The target is an Smr/MutS family protein from a Leptospiraceae bacterium, possibly a single domain of it.

Target sequence: MREIHVRRLRYPEARRELERQLNAAFMAGERRVHVVHGVGSGRLKKMVADLVQEMGFGSVVERDALMYNPGVTVVDLFPPDQQTLKMYRG

Starting minibinder sequence: SRAEELREILRVLRIYIDQQAEEIKRLSKSGGGEAEEELRILKRAHKRAIRYYRRVARELEEEEEEDEEEEQ

Here is the predicted structure of the unmutated complex.
Amino acid sequence: MREIHVRRLRYPEARRELERQLNAAFMAGERRVHVVHGVGSGRLKKMVADLVQEMGFGSVVERDALMYNPGVTVVDLFPPDQQTLKMYRG
Amino acid sequence: SRAEELREILRVLRIYIDQQAEEIKRLSKSGGGEAEEELRILKRAHKRAIRYYRRVARELEEEEEEDEEEEQ
Repeated sequence: MREIHVRRLRYPEARRELERQLNAAFMAGERRVHVVHGVGSGRLKKMVADLVQEMGFGSVVERDALMYNPGVTVVDLFPPDQQTLKMYRG
Repeated sequence: SRAEELREILRVLRIYIDQQAEEIKRLSKSGGGEAEEELRILKRAHKRAIRYYRRVARELEEEEEEDEEEEQ
């Protein structure tokens, strides 16, 4: 399970790093990642949700409040299947 | 290189976007009201993925322009 750590980054750097790693995970065919953003003011948490929606190939997983870590957002990704990816890689 | 990285991102995005288009076509033809909400959600995601693809493509053009300037 990939963990993407952005909690110690300033907002612009956090957004760039998250985008880079989400793309890498998507291209690798990963179906779920954990984004560690911290609690703070909630600004990074919102950025994670906004970026995932903007990229258009994933969604934030809703979790039971008793069982979830408020400093982590779980993201599902919808990559093309591995057979299709192998075919197009040449 | 950064350009190679961007080309790979675009290749995978294109496959994904094409798959979305196929699913939209399928849902549109199956009819029925129950598929209506599913289709709306998928169309929105499709528009966002295409917009993101265009943003990445623009970034690649900028990288290629910088490379050309270095050759002169």

The site centred on a hydrophobic patch formed by the target's Phe26, Met27, Phe57, Phe78, Pro80 and Leu85, with polar and charged residues around it. The 72-residue binder laid two helices against it: helix 1 contributed residues between Glu8 and Gln19, and helix 2 contributed Arg48, Ala49, Tyr52 and Arg55. All structures were computed, and effects on binding were predicted by rating those modelled interfaces, with nothing measured.

## Design 1: position 45

The edit was alanine 45 to tyrosine, in helix 2, where the small side chain only grazed the target's Gly56. The design was superior by the score and became the running best. Tyr45 packed against the target's Phe78, although the binder's Ala49 lost contact with Gly56. The ring probably helped by covering hydrophobic surface beyond alanine's reach.

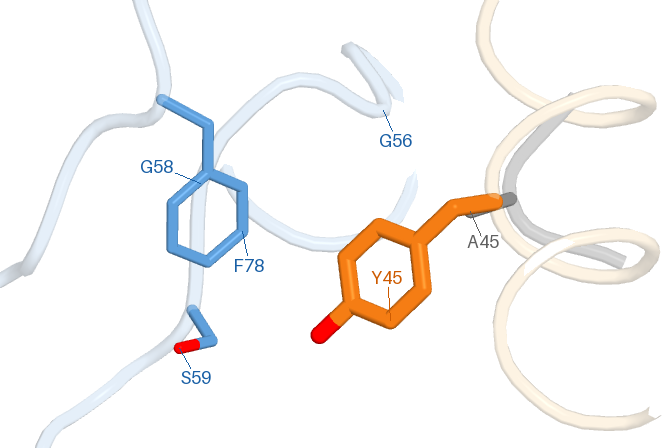
Alanine 45 to tyrosine near the target's Gly56 and Phe78, with the old side chain gray, the new one orange and target residues blue. Throughout, dashed lines are the polar contacts of just the one model drawn; the text follows the consensus of the predictions, so the two can differ.

## Design 2: position 19

Glutamine 19 to glutamate changed a helix 1 residue that rested on the target's Pro80. By the score, this was level with the running best, which stayed. The new carboxylate lay near the target's Asp81, a like-charge pairing that apparently cost little.

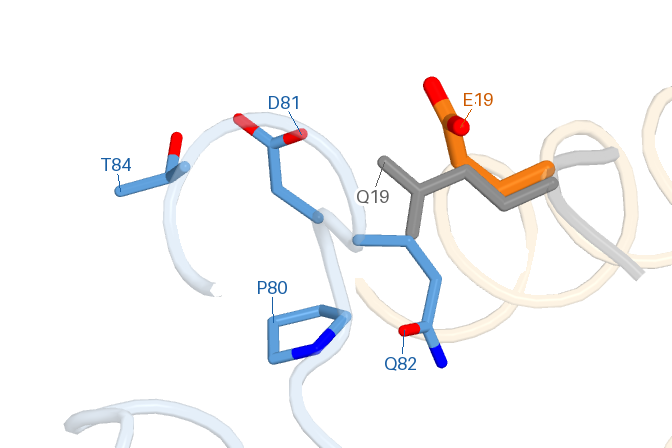
Glutamine 19 to glutamate beside the target's Pro80 and Asp81.

## Design 3: positions 12, 13, 19 and 45

The edits were valine 12 to isoleucine, leucine 13 to arginine, glutamine 19 to glutamate and tyrosine 45 to lysine. Val12 had nestled among the target's Phe26, Met27, Pro80 and Leu85, while the other three touched Phe57, Pro80 and Phe78 respectively. The result was far inferior by the score, and no reliable binding arrangement emerged. Crowding at 12 or a charge against Phe57 could explain this, but neither was tested alone.

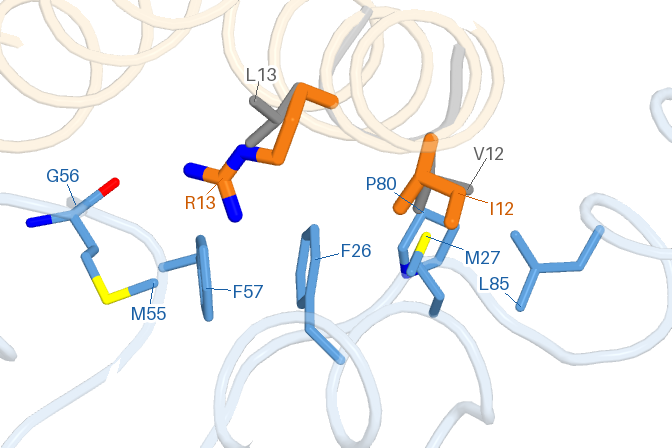
Valine 12 to isoleucine and leucine 13 to arginine, laid onto the earlier pose near the target's Phe26, Met27 and Phe57.

## Design 4: positions 8, 12, 45 and 55

This design combined glutamate 8 to phenylalanine, valine 12 to alanine, tyrosine 45 to phenylalanine and arginine 55 to leucine. On the target, Glu8 had touched Met27 and paired with Arg89, Val12 had filled the hydrophobic patch, Tyr45 had met Phe78, and Arg55 had paired with Glu54. It proved far inferior by the score and could not be placed with confidence. Alanine may have left a cavity, though two salt-bridging side chains were removed as well.

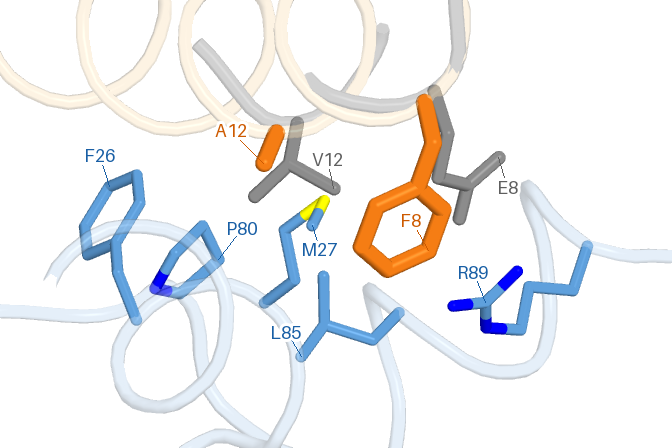
Valine 12 to alanine and glutamate 8 to phenylalanine, laid onto the earlier pose near the target's Phe26, Met27 and Arg89.

## Design 5: positions 9, 11, 19 and 55

Here the edits were isoleucine 9 to phenylalanine, arginine 11 to serine, glutamine 19 to serine and arginine 55 to lysine. The old residues had met the target's Asn23 and Met27, Tyr88 (faintly), Pro80, and Glu54, in that order. The score hardly distinguished this design from the running best, which remained. Phe9 additionally reached the target's Phe26 and Phe57, Lys55 kept the salt bridge, and neither serine made steady contact. Gains and losses may have cancelled.

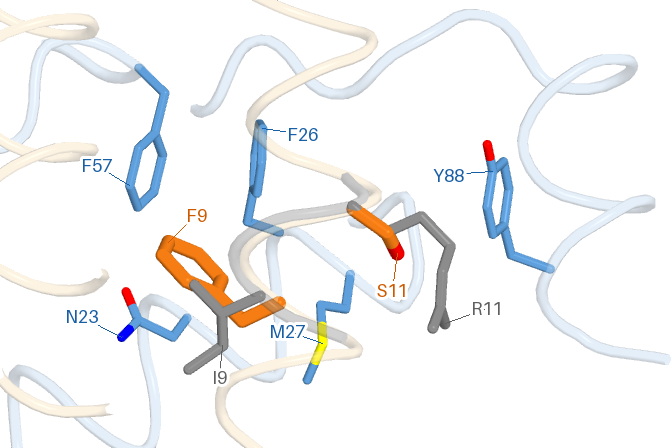
Isoleucine 9 to phenylalanine and arginine 11 to serine, with the target's Asn23, Phe26, Met27 and Tyr88.

## Design 6: position 9

Isoleucine 9 to tyrosine replaced a side chain packed against the target's Asn23 and Met27. By the score, the design was far inferior. Tyr9 retained only Asn23, the binder's Val12 lost the target's Pro80, and its Glu8 lost the salt bridge to Arg89. Since phenylalanine had been tolerated, albeit alongside other edits, the hydroxyl was a likelier problem than the ring: polar groups are costly to bury.

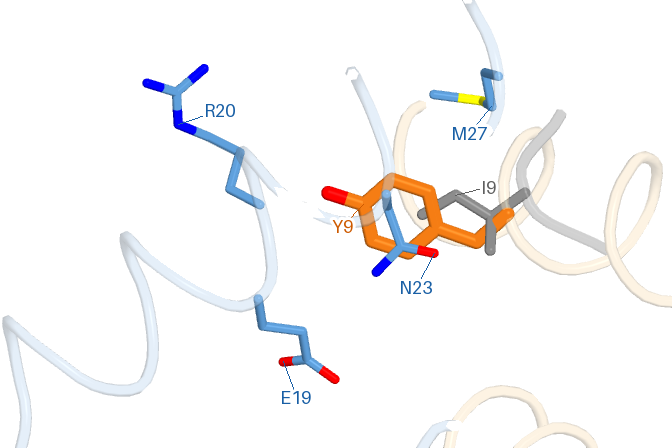
Isoleucine 9 to tyrosine beside the target's Asn23 and Met27.

## Design 7: position 48

Arginine 48 to asparagine shortened a helix 2 residue that had leaned on the target's Gln53. The design was comparable by the score and was not kept. Asn48 hydrogen-bonded to the backbone of Gln53, while the binder's Glu8 lost its salt bridge. A small polar group seemed an adequate substitute here.

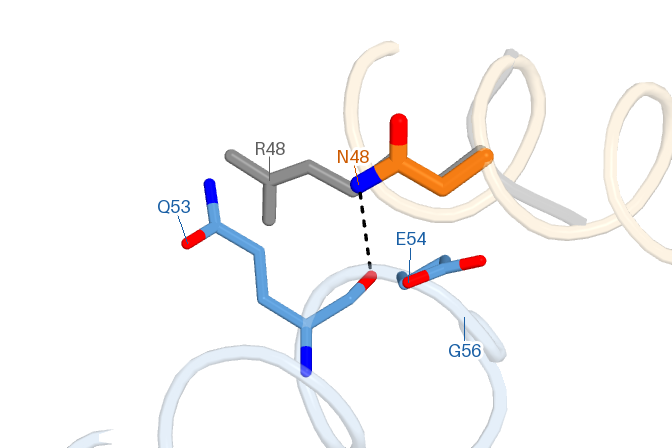
Arginine 48 to asparagine near the target's Gln53, Glu54 and Gly56.

## Design 8: position 55

The edit was arginine 55 to lysine, where the arginine paired with the target's Glu54 but also sat near its positive Arg15. The score was essentially unchanged, as was the running best. Lys55 formed salt bridges with the target's Glu19 and Glu54, still close to Arg15. Exposed salt bridges often add little because water competes for the charges.

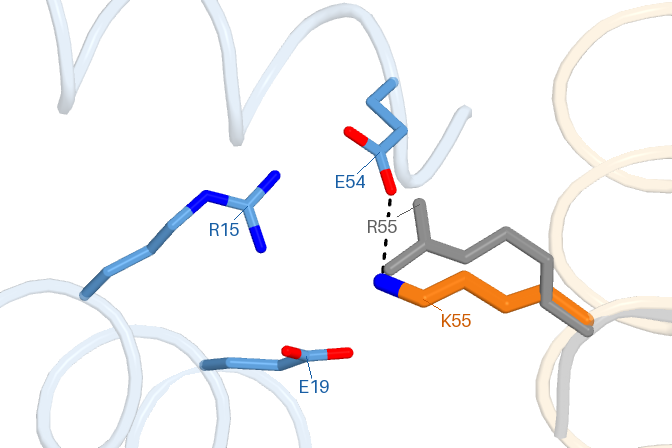
Arginine 55 to lysine among the target's Arg15, Glu19 and Glu54.

## Design 9: positions 9, 15, 19 and 52

The edits were isoleucine 9 to arginine, isoleucine 15 to valine, glutamine 19 to glutamate and tyrosine 52 to phenylalanine. Ile9 had touched the target's Asn23 and Met27, Ile15 its Pro80 and Tyr88, and Gln19 its Pro80; Tyr52 had hydrogen-bonded to the target's Glu19 and Asn23. This combination was far inferior by the score, without a dependable pose. Losing the tyrosine hydroxyl and putting a charge at 9 were both plausible causes.

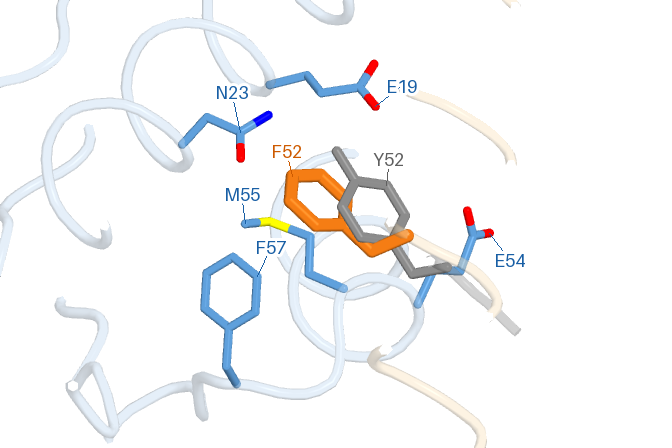
Tyrosine 52 to phenylalanine near the target's Glu19, Asn23 and Met55.

## Design 10: position 8

Glutamate 8 to glutamine neutralized a residue that touched the target's Met27 and paired with its Arg89. The two designs were about equal by the score, so the running best stood. Gln8 kept the Met27 contact without the salt bridge, suggesting that the charge pair contributed little.

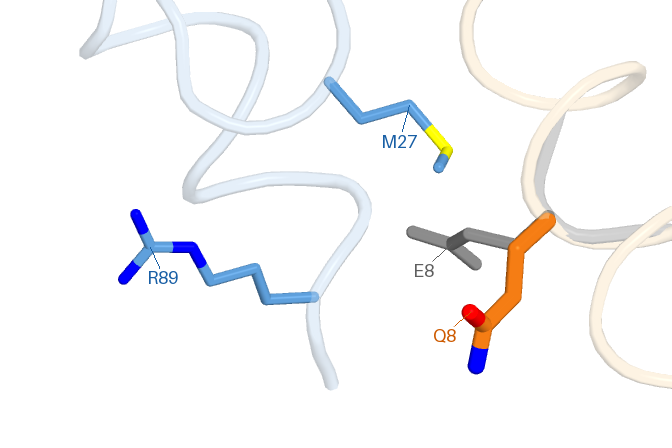
Glutamate 8 to glutamine beside the target's Met27 and Arg89.

## Design 11: positions 9, 12, 19 and 45

This design combined isoleucine 9 to leucine, valine 12 to threonine, glutamine 19 to glutamate and tyrosine 45 to arginine. The old residues had touched, respectively, the target's Asn23 and Met27, its hydrophobic patch, Pro80 and Phe78. It was superior by the score and became the running best.

Leu9 added the target's Phe26, and Thr12, similar in shape to valine, kept the same neighbours. The binder's Glu19 hydrogen-bonded to the backbone of the target's Asp81, while Arg45 lay across Gly56 and Phe78. Elsewhere, the binder's Arg11, Leu13 and Ile15 gained packing on Tyr88, Phe26 and Thr84 respectively. Broader packing probably helped, but no single edit could be credited, and glutamate 19 alone had made no difference.

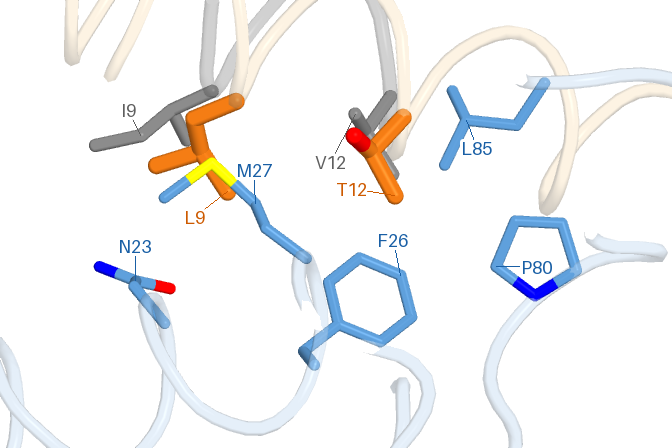
Valine 12 to threonine and isoleucine 9 to leucine against the target's Asn23, Phe26, Met27, Pro80 and Leu85.

## Design 12: position 48

Arginine 48 to tryptophan altered a residue that now only brushed the target from Gln53 to Gly56. Judged by the score, it was far inferior, and its placement was uncertain. The rigid, bulky ring may not have fitted a spot where flexible arginine and small asparagine did.

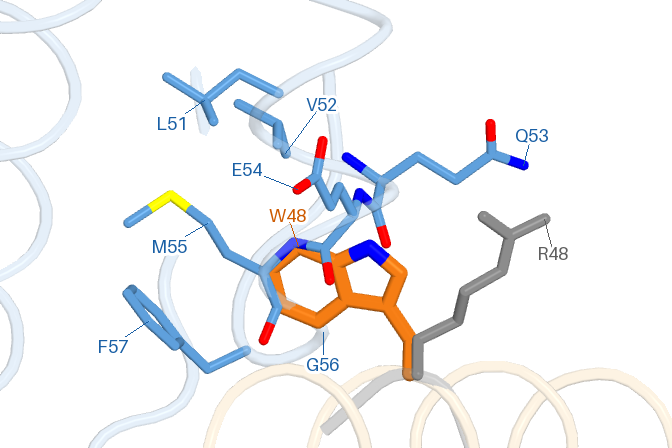
Arginine 48 to tryptophan, laid onto the earlier pose beside the target's Gln53 to Gly56.

## Design 13: position 48

Arginine 48 to asparagine was tried on the new running best, replacing the same light contact. It was neither superior nor inferior by the score and was not adopted. Asn48 again hydrogen-bonded to the target's Gln53 backbone, perhaps merely trading one bond to water for another to protein.

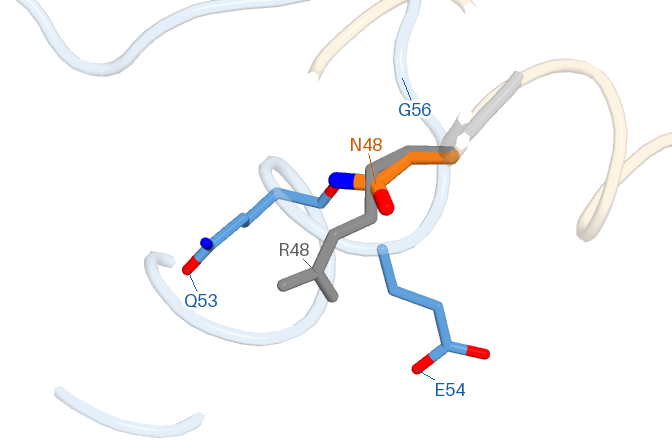
Arginine 48 to asparagine with the target's Gln53, Glu54 and Gly56.

## Design 14: position 55

Arginine 55 to lysine again changed the partner of the target's Glu54. This matched the running best by the score without replacing it. Lys55 reached the target's Glu19 as well, while the binder's Arg11 stopped packing on Tyr88. The two positive residues appeared interchangeable at 55.

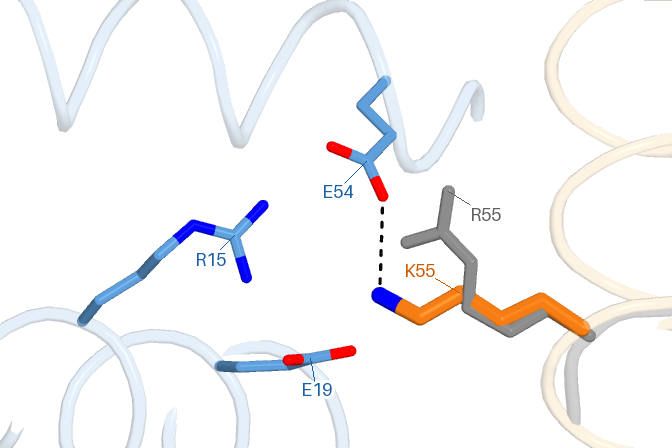
Arginine 55 to lysine near the target's Arg15, Glu19 and Glu54.

## Design 15: positions 8, 11, 19 and 55

Glutamate 8, arginine 11 and glutamate 19 each went to phenylalanine, along with arginine 55 to asparagine. These had contacted the target's Met27, Tyr88, Pro80 and Asp81, and Glu54, respectively. The score barely moved, and the running best stayed. Phe8 packed on the target's Met27, Leu85 and Arg89, and Phe11 on Leu85 and Tyr88, whereas Phe19 and Asn55 made no lasting contact. New packing may have offset the lost polar bonds.

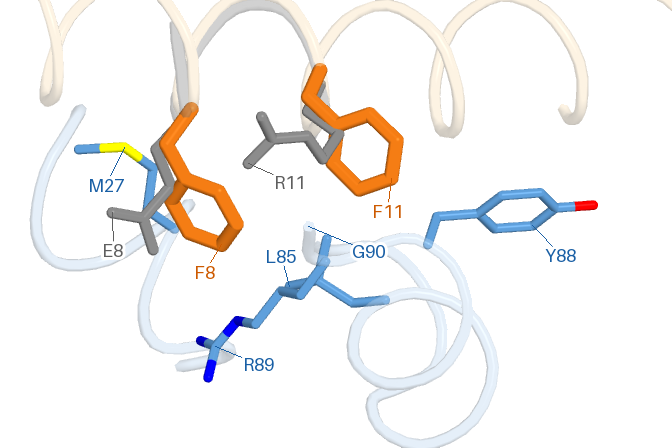
Glutamate 8 and arginine 11 to phenylalanine near the target's Met27, Leu85, Tyr88 and Arg89.

## Design 16: positions 8, 11, 43 and 48

The edits were glutamate 8 to leucine, arginine 11 to isoleucine, lysine 43 to glutamine and arginine 48 to asparagine. Glu8 had touched the target's Met27, Arg11 had hydrogen-bonded to its Tyr88 backbone, Lys43 had no steady partner, and Arg48 skimmed Gln53 to Gly56. On a par by the score, the design was not kept. Leu8 met the target's Met27 and Arg89, Ile11 met Tyr88, Asn48 bonded to the Gln53 backbone, and Gln43 stayed free. These peripheral positions seemed permissive.

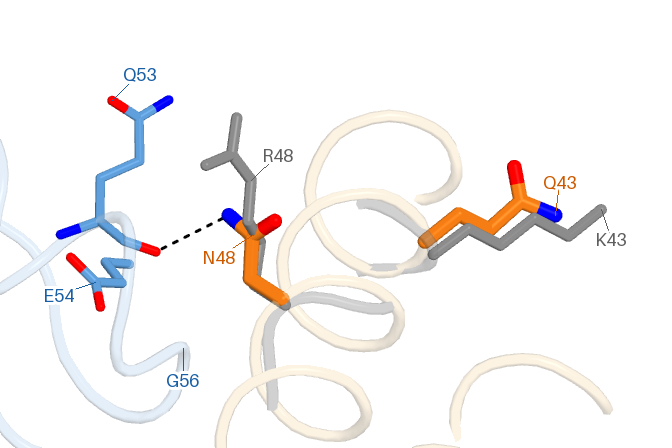
Arginine 48 to asparagine and lysine 43 to glutamine, with the target's Gln53, Glu54 and Gly56.

## Design 17: position 55

Arginine 55 to leucine changed the residue paired with the target's Glu54. The design was far inferior by the score, with no trustworthy pose. Losing the salt bridge seemed an incomplete explanation, since design 15 had tolerated asparagine. More likely, a hydrophobic group suited these charged surroundings poorly. This edit may also have hurt design 4.

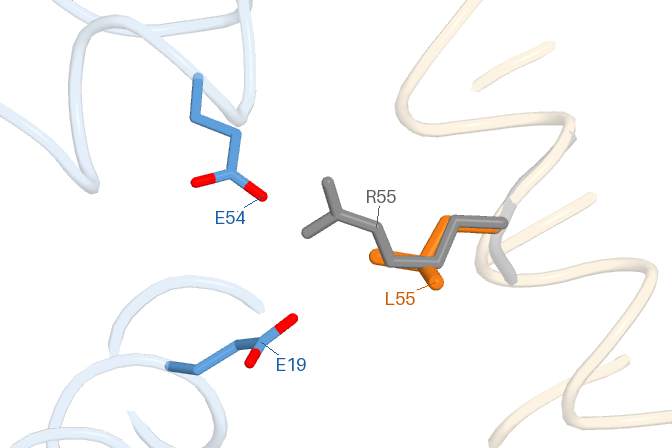
Arginine 55 to leucine, laid onto the earlier pose near the target's Glu19 and Glu54.

## Design 18: positions 11, 19, 48 and 55

This design combined arginine 11 to methionine, glutamate 19 to glutamine, arginine 48 to glutamate and arginine 55 to proline. The old residues had met the target's Tyr88, Pro80 and Asp81, Gln53 to Gly56, and Glu54, respectively. By the score it was far inferior, and no convincing complex formed. Proline may have disrupted helix 2, or Glu48 may have repelled the target's Glu54; the effects could not be separated.

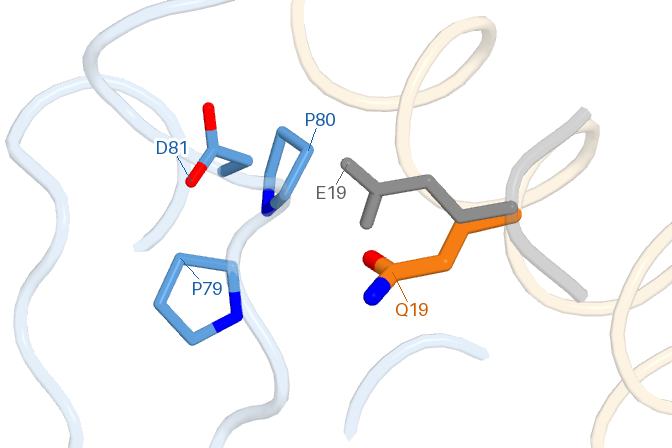
Glutamate 19 to glutamine, laid onto the earlier pose beside the target's Pro80 and Asp81.

## The overall best

Design 11 was the overall best, superior to the start by the score and with a confidently predicted interface. It carried isoleucine 9 to leucine, valine 12 to threonine, glutamine 19 to glutamate and, by way of tyrosine, alanine 45 to arginine.

Final sequence: SRAEELRELLRTLRIYIDEQAEEIKRLSKSGGGEAEEELRILKRRHKRAIRYYRRVARELEEEEEEDEEEEQ

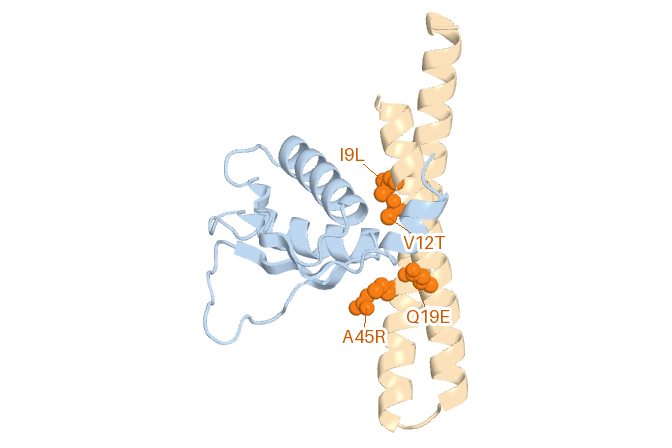
The whole final complex, with the target pale blue, the binder pale orange and side chains that differ from the start as orange spheres.

The predictions favored close packing on the target's hydrophobic patch, with a nonpolar residue at binder position 9, valine or threonine at 12, and Leu13 and Ile15 alongside. Position 45 did well with a side chain long enough to reach the target's Phe78. The binder's Tyr16, which hydrogen-bonded to the target's Gly56 backbone, and Tyr52, bonded to the target's Glu19 and Asn23, looked like anchors, although the first was never edited and the second never alone.

Binder positions 8, 11 and 19 accepted varied side chains, while the predictions favored polar ones at 48 and 55, and extra salt bridges or hydrogen bonds there brought no clear gain. The clearest things to avoid were tyrosine at 9, tryptophan at 48 and leucine at 55. Charges at 9 or 13, resizing 12 and proline at 55 were also suspect, but only from combined edits.